User: What surface does this nanobody cover on its target, a bacterial protein annotated as a DNA polymerase beta subunit?

Target: MGAMAFQDVPMAVEISSTLPDNLALERFCRRHHIVRLSVFGSAAREEIQPQSDVDFLVEYEAGHRHSLVALQQMEDELSELCGGRKVDLVNPRYLNPRLRDRILAEARLQYAEG

Starting nanobody: QVQLVESGGGSVQAGGSLRLSCAASGRTSHINAMAWFRQAPGKERENVAVITLYEDDTYYAESVKGRFTISRDNAKNTVYLQMNSLKPEDTAVYYCAANHAGLPPSPEPELYAYWGQGTQVTVSS

The predicted pose of the binder on its target:
Amino acid sequence: MGAMAFQDVPMAVEISSTLPDNLALERFCRRHHIVRLSVFGSAAREEIQPQSDVDFLVEYEAGHRHSLVALQQMEDELSELCGGRKVDLVNPRYLNPRLRDRILAEARLQYAEG
Amino acid sequence: QVQLVESGGGSVQAGGSLRLSCAASGRTSHINAMAWFRQAPGKERENVAVITLYEDDTYYAESVKGRFTISRDNAKNTVYLQMNSLKPEDTAVYYCAANHAGLPPSPEPELYAYWGQGTQVTVSS
């Protein structure tokens, strides 16, 4: 996929087929005490490639703490829901404040409690 | 998806100084802290120092306070550990680590997703 003419560039994998459906996502979020989940990065900008990672912003119920093992397990579970793509769960609370505003502006909501 | 490479280890006499470097590459926008850990033979890995990547808040283990300084260079995605007044007890393999922005910065090694290969520091009496 190097620098090719426009008409030779694959248009992209169907983005909706790489993200989980609403029911599966809702069950995942409720099980893991997630109150808000959004995509950002290439998936939010519709620039995702066939093997691209999917970046998610995740917000949890107040007071919830996660170990690295729990985080990795959640990423693995969500990866299965995203067709096996690698998933990266980022908490906006722990992002660089300068990047946080830009990332939040591009984010596309996938799940919100309530 | 973050690679960490340490450098600067070596041998020095007690009272001497060394400076360790850790270069981060890959998906570095998703890390929010870097840290140095060390492990001496037969001992558990222990935190030495932590720095947050955007606020430059620092934490030091009690055993190194006043002697070691963690710092960073944003332009190079590099974190440093300046080690002064070295003692034989500082002899260890030193590891660079980075946490993922899915978790808060911490001195706990269990919260660090990315690790370098380690660099040996040996302090002779």
């Amino acid at each position: 996929m190097g620098a090719m003419a426009f008409q030779d560039v694959p248009m992209a994998v169907e983005i909706s087929s790489t993200l989980p459906d609403n029911l599966a996502l809702e069950r995942f979020c409720r099980r893991h005490h997630i109150v808000r989940l959004s995509v950002f990065g290439s998936a939010a900008r519709e620039e995702i490639q066939p093997q691209s990672d999917v970046d998610f912003l995740v917000e949890y119920e107040a007071g919830h703490r996660h170990s690295l093992v729990a985080l990795q397990q959640m990423e693995d579970e969500l990866s299965e829901l995203c067709g096996g793509r690698k998933v990266d769960l980022v908490n906006p609370r722990y992002l660089n404040p300068r990047l946080r505003d830009r990332i939040l502006a591009e984010a596309r909501l996938q799940y919100a409690e309530g | 998806q973050v690679q960490l490479v340490e450098s600067g280890g070596g041998s020095v006499q007690a009272g001497g100084s060394l400076r360790l470097s850790c270069a981060a590459s890959g998906r570095t926008s998703h890390i929010n802290a870097m840290a140095w850990f060390r492990q001496a033979p037969g001992k558990e890995r222990e935190n030495v120092a932590v720095i947050t990547l955007y606020e430059d808040d620092t934490y030091y283990a009690e055993s190194v306070k006043g002697r070691f300084t963690i710092s960073r260079d944003n332009a190079k995605n590099t974190v440093y550990l300046q080690m002064n007044s070295l003692k034989p007890e500082d002899t260890a393999v030193y590891y660079c680590a980075a946490n993922h922005a899915g978790l808060p910065p911490s001195p706990e090694p269990e919260l660090y997703a990315y690790w370098g290969q380690g660099t040996q520091v040996t302090v002779s009496s």

Advisor: It covers a patch of strands, loops and helix that mixes acidic and hydrophobic side chains. Numbering each chain sequentially, the binder's CDR1 meets target F40, D53, D55, D88, V90 and Y94, and CDR2 reaches target N96. CDR3 runs from target D88, V90, N91 and Y94 across to helical L68 and L71.

All structures and outcomes here are computed, so each verdict reflects a modelled interface and not a laboratory measurement. Each trial is compared with the parent, the best design up to that point.

User: What does N to I at position 99 of the binder do?

Advisor: It is predicted to strengthen binding greatly, and I99 is carried forward. Neither side chain at this CDR3 position keeps a steady contact with the target, so the contacts don't explain the gain. Isoleucine may help shape the loop from within.

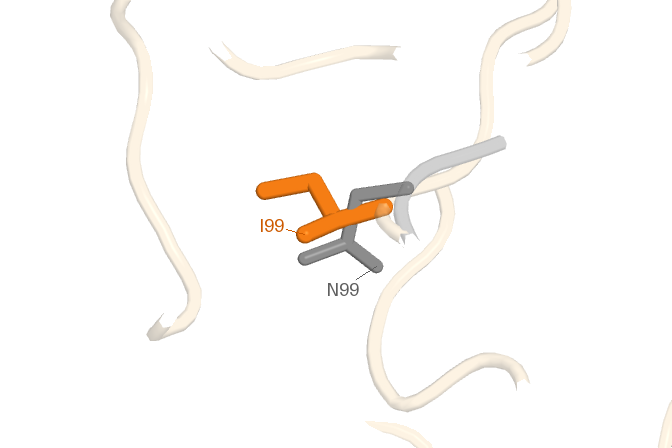
N to I at position 99, with no target residue near enough to draw; close-ups show old side chains in gray, new ones in orange and target residues in blue. Throughout, dashed lines are the polar contacts of just the one model drawn; a bond that most other predictions lack is treated as absent in the text.

User: And G to Q at position 102, in CDR3?

Advisor: Predicted binding is much weaker. The glycine only grazes target L71, L89, V90, N91 and Y94. Glutamine rests against L71, but binder L103 loses target H66 and S67, and binder N32 stops packing against target Y94. In this parent, the added bulk seems to displace its neighbours.

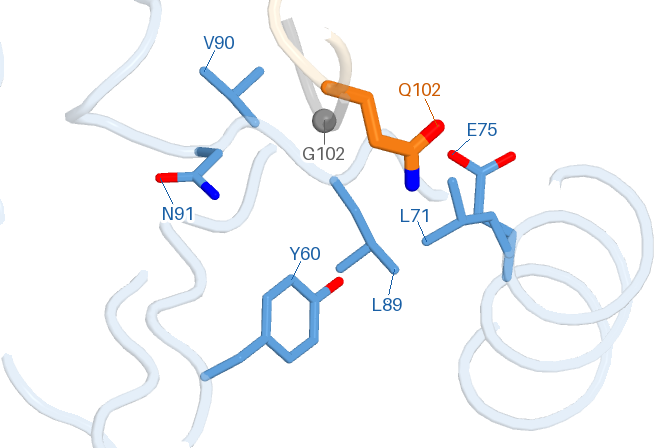
G to Q at position 102, with target L71, E75, V90 and N91.

User: What about H to K at position 30, in CDR1?

Advisor: That is a large predicted loss. Histidine lies against target F40, D55 and V90 and hydrogen-bonds to D88. Lysine trades all this for a salt bridge with D55, while binder H100 loses target D88 and binder L103 loses target H66. A flat, polar ring probably suits this mixed surface better than a flexible charged chain.

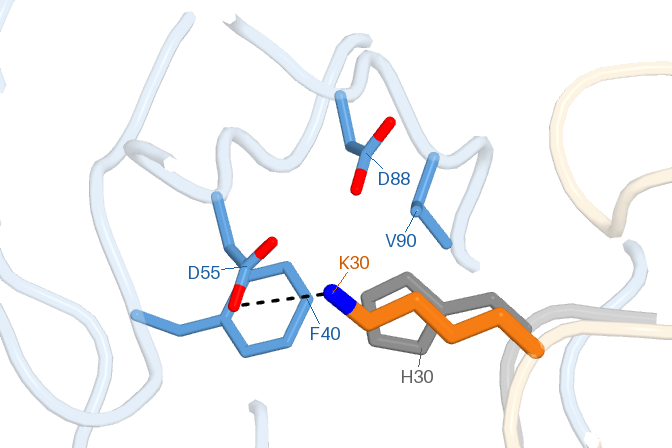
H to K at position 30, with target F40, D55, D88 and V90.

User: How does A to D at position 113 fare?

Advisor: It is predicted to weaken binding sharply. Both side chains at this CDR3 position touch target L68, but binder N32 loses its hydrogen bond to the backbone of target Y94. A negative charge may be unwelcome beside a hydrophobic residue on an acidic surface.

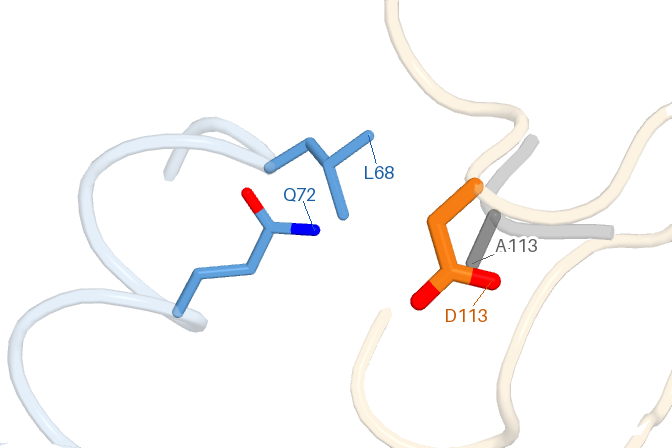
A to D at position 113, with target L68 and Q72.

User: What happens with A to Y at position 101?

Advisor: Predicted binding is far weaker. In the parent, this CDR3 alanine makes a backbone-to-backbone hydrogen bond with target N91. The tyrosine variant cannot be placed reliably, so its contacts are unknown. A backbone held so close may leave little room for a ring.

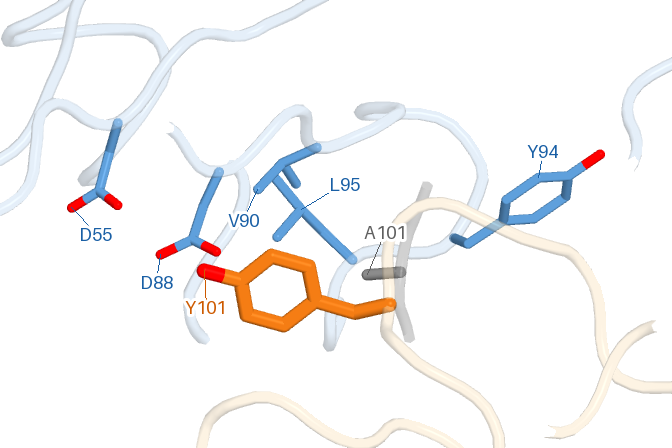
A to Y at position 101, with target V90, Y94 and L95.

User: And L to I at position 103?

Advisor: The predicted loss is large. This CDR3 leucine nestles against target H66, S67, L68 and L71, whereas isoleucine only brushes H66, S67, L71 and Y94. Binder N32 also loses its hydrogen bond to target Y94. The two side chains are isomers, so shape appears to matter beyond hydrophobicity.

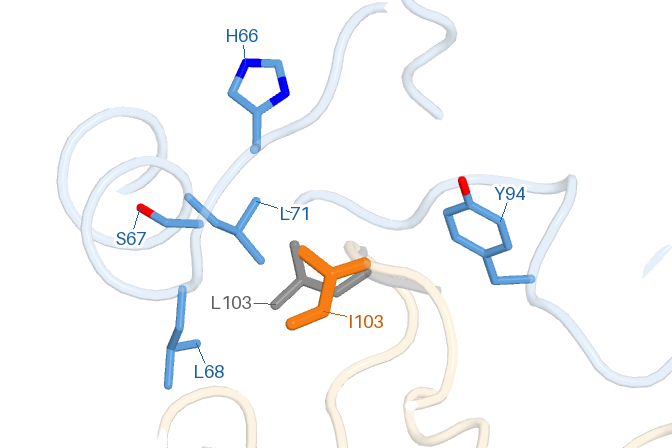
L to I at position 103, with target H66, S67, L68 and L71.

User: What does S to R at position 29 do in CDR1?

Advisor: It greatly weakens predicted binding. Serine skims target L95 and L99, while arginine forms a salt bridge with target D55. However, binder N32 loses its hydrogen bond to target Y94, and binder Y54 loses target P97. Accommodating the arginine may shift the binder away from that target loop.

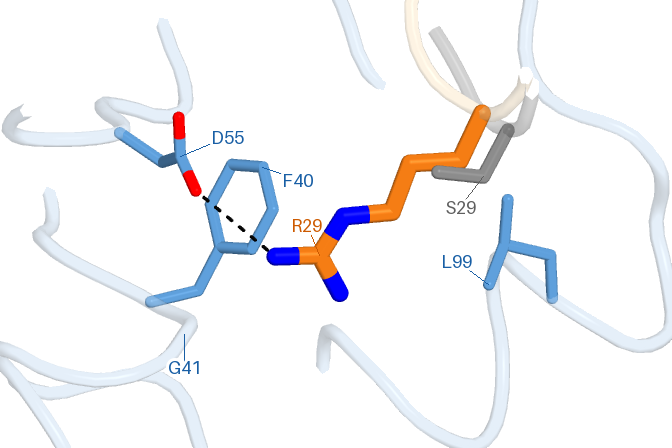
S to R at position 29, with target F40, D55 and L99.

User: What about H to N at position 30, Y to I at position 54 and G to N at position 102 together?

Advisor: They bring a large predicted loss. The parent's H30 meets target F40, D55, D88 and V90, its Y54 in CDR2 lies against target N96 and P97, and its G102 sits near target L71. The variant has no dependable modelled position, and no single replacement can be blamed.

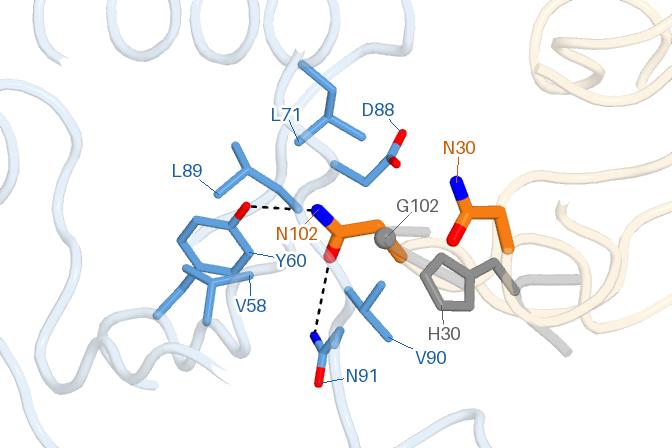
G to N at position 102 and H to N at position 30, with target L71, D88, V90 and N91.

User: And P to I at position 105, in CDR3?

Advisor: Binding is predicted to be much weaker. Neither residue steadily touches the target. Elsewhere, binder H30 gains packing against target D88, and binder R27 loses a salt bridge to it. These shifts explain little, though proline's rigidity may support the loop.

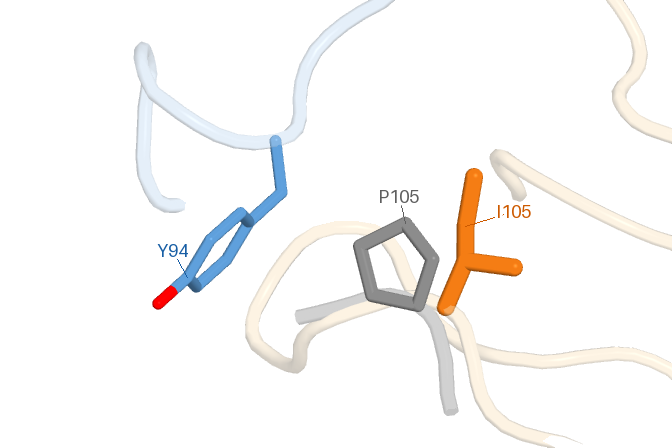
P to I at position 105, with target Y94.

User: How does A to K at position 113 compare?

Advisor: It is a predicted gain, and K113 joins I99 in the parent. Lysine keeps the contact with target L68 and adds a salt bridge to target E75, although binder N32 stops packing against target Y94. Its hydrocarbon stem suits the leucine and its tip the glutamate, whose charge could also explain the loss with aspartate.

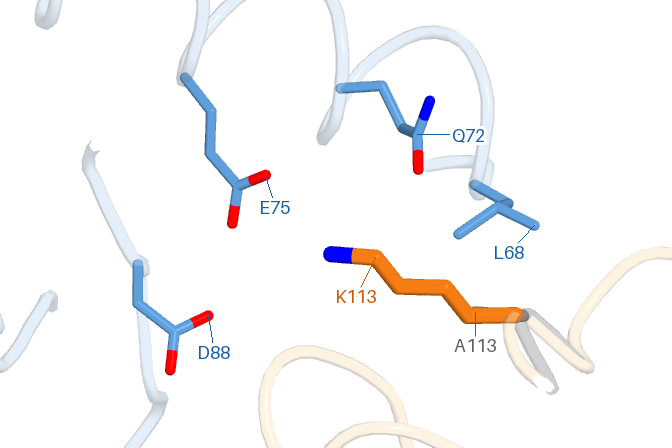
A to K at position 113, with target L68, Q72 and E75.

User: What comes of R to Y at position 27, N to P at position 32 and Y to L at position 54?

Advisor: Together they weaken predicted binding. In CDR1, position 27 swaps a salt bridge with target D55 for packing, and position 32 does the same with its hydrogen bond to target Y94. Position 54 slides from target L95 and N96 to N96 and P97.

Binder H30 and H100 both lose their hydrogen bonds to target D88, while H100 gains target L68 and L71, and binder Q1 gains target K86. The new packing apparently fails to repay the lost polar contacts, but the replacements cannot be judged separately.

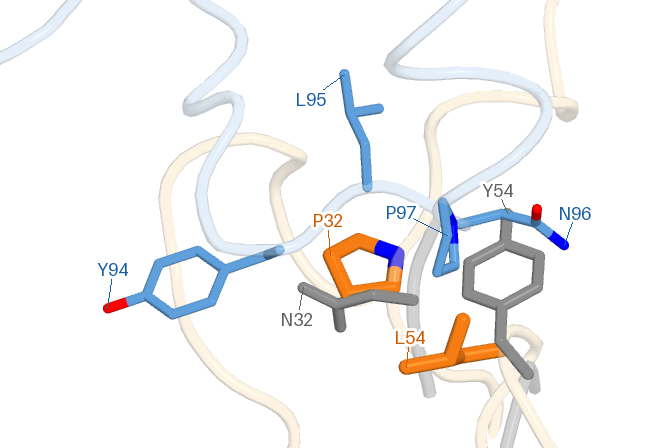
Y to L at position 54 and N to P at position 32, with target Y94, L95, N96 and P97.

User: And L to D at position 111?

Advisor: Predicted binding is essentially unchanged, and the parent keeps L111. Either side chain only grazes target L68, so this CDR3 position seems peripheral enough to tolerate a charge.

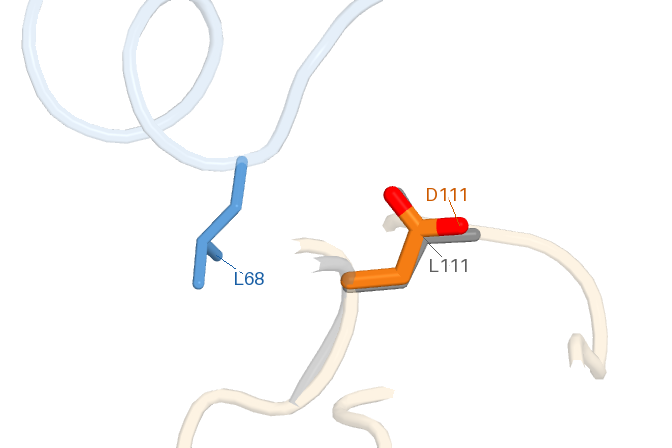
L to D at position 111, with target L68.

User: What does K to L at position 113 do?

Advisor: Predicted binding is weaker, so K113 stays. Leucine still touches target L68 but gives up the salt bridge to E75, and binder L103 loses target S67. Every residue tried at 113 contacts L68, which suggests that charge is what sets lysine apart.

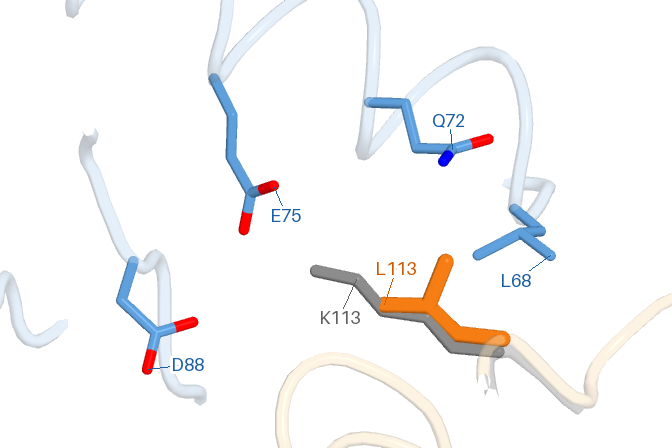
K to L at position 113, with target L68, Q72 and E75.

User: How about A to I at position 101?

Advisor: This is predicted to weaken binding greatly. The backbone bond to target N91 survives, and isoleucine adds contact with target V90. But binder H30 loses target F40 and V90, and binder N32 loses its hydrogen bond to target Y94. Taken with the tyrosine result, this suggests that bulk here crowds the interface.

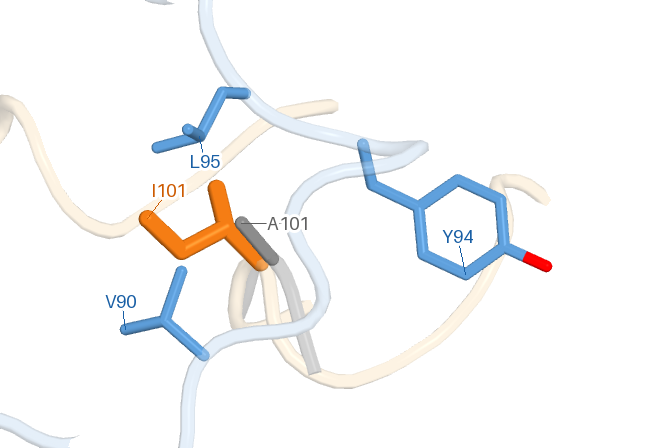
A to I at position 101, with target V90, Y94 and L95.

User: What about G to P at position 102, L to K at position 103 and L to I at position 111?

Advisor: The result is a large predicted loss. No trustworthy arrangement of the complex emerges, so the new contacts are unknown. Proline restricts the backbone, and lysine puts a charge where leucine meets target L68 and L71. Either could contribute, but this trial isolates none of the replacements.

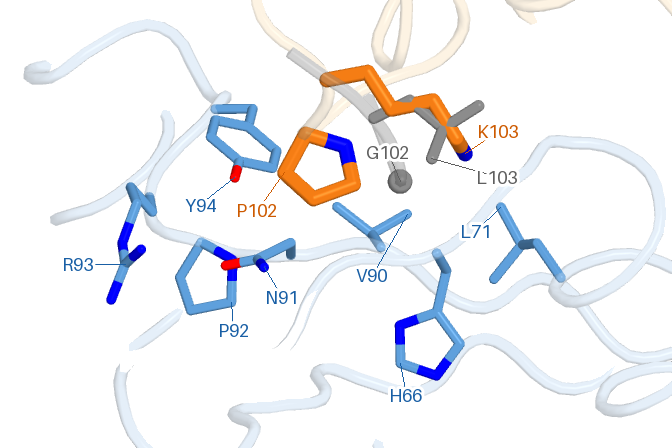
L to K at position 103 and G to P at position 102, overlaid on the parent's pose, with target H66, L71, N91 and Y94.

User: And I to L at position 31, G to Q at position 102 and P to E at position 109?

Advisor: Predicted binding is stronger, and all three are carried forward. Positions 31 in CDR1 and 109 in CDR3 have no steady target contact before or after. Unlike glycine, Q102 rests against target L71 and hydrogen-bonds to E75. Binder A101 gains target Y94, while binder L103 loses target H66 and S67.

Q102 alone gives a large predicted loss in the earlier parent, where it lacks the E75 bond. Its effect may therefore depend on K113 or the accompanying replacements, and it cannot take sole credit.

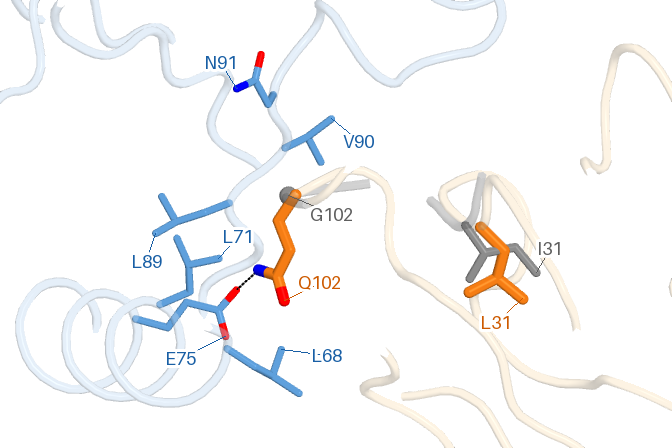
G to Q at position 102 and I to L at position 31, with target L68, L71, E75 and V90.

User: Which design is best overall?

Advisor: The one carrying L31, I99, Q102, E109 and K113. Its predicted binding is far stronger than the starting nanobody's, and its interface is modelled with confidence.

Final nanobody: QVQLVESGGGSVQAGGSLRLSCAASGRTSHLNAMAWFRQAPGKERENVAVITLYEDDTYYAESVKGRFTISRDNAKNTVYLQMNSLKPEDTAVYYCAAIHAQLPPSPEEELYKYWGQGTQVTVSS

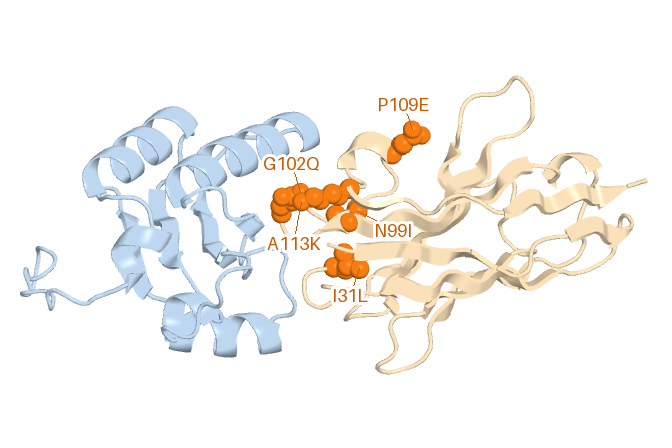
The whole final complex, with the target pale blue, the binder pale orange and side chains that differ from the start as orange spheres.

User: What does this target want from a binder?

Advisor: The predictions favor polar partners for its acidic residues, combined with closely fitted packing. Binder R27 pairs with target D53 and D55, while the rings of H30 and H100 hydrogen-bond to target D88 and cover V90. Binder N32, P104 and Y54 meet the target loop bearing Y94 and N96, and a small A101 bonds to target N91 through its backbone.

Along the target helix, they favor leucine at binder 103 against L68 and L71, and a long, positive side chain at 113 to reach E75. Glutamine at 102 is favored only in the final combination. Isoleucine at 99 and proline at 105 are preferred despite having no steady target contact.

They disfavor bulk at 101, isoleucine at 103, aspartate at 113, and salt bridges from 29 or 30 that come at the cost of existing packing and hydrogen bonds.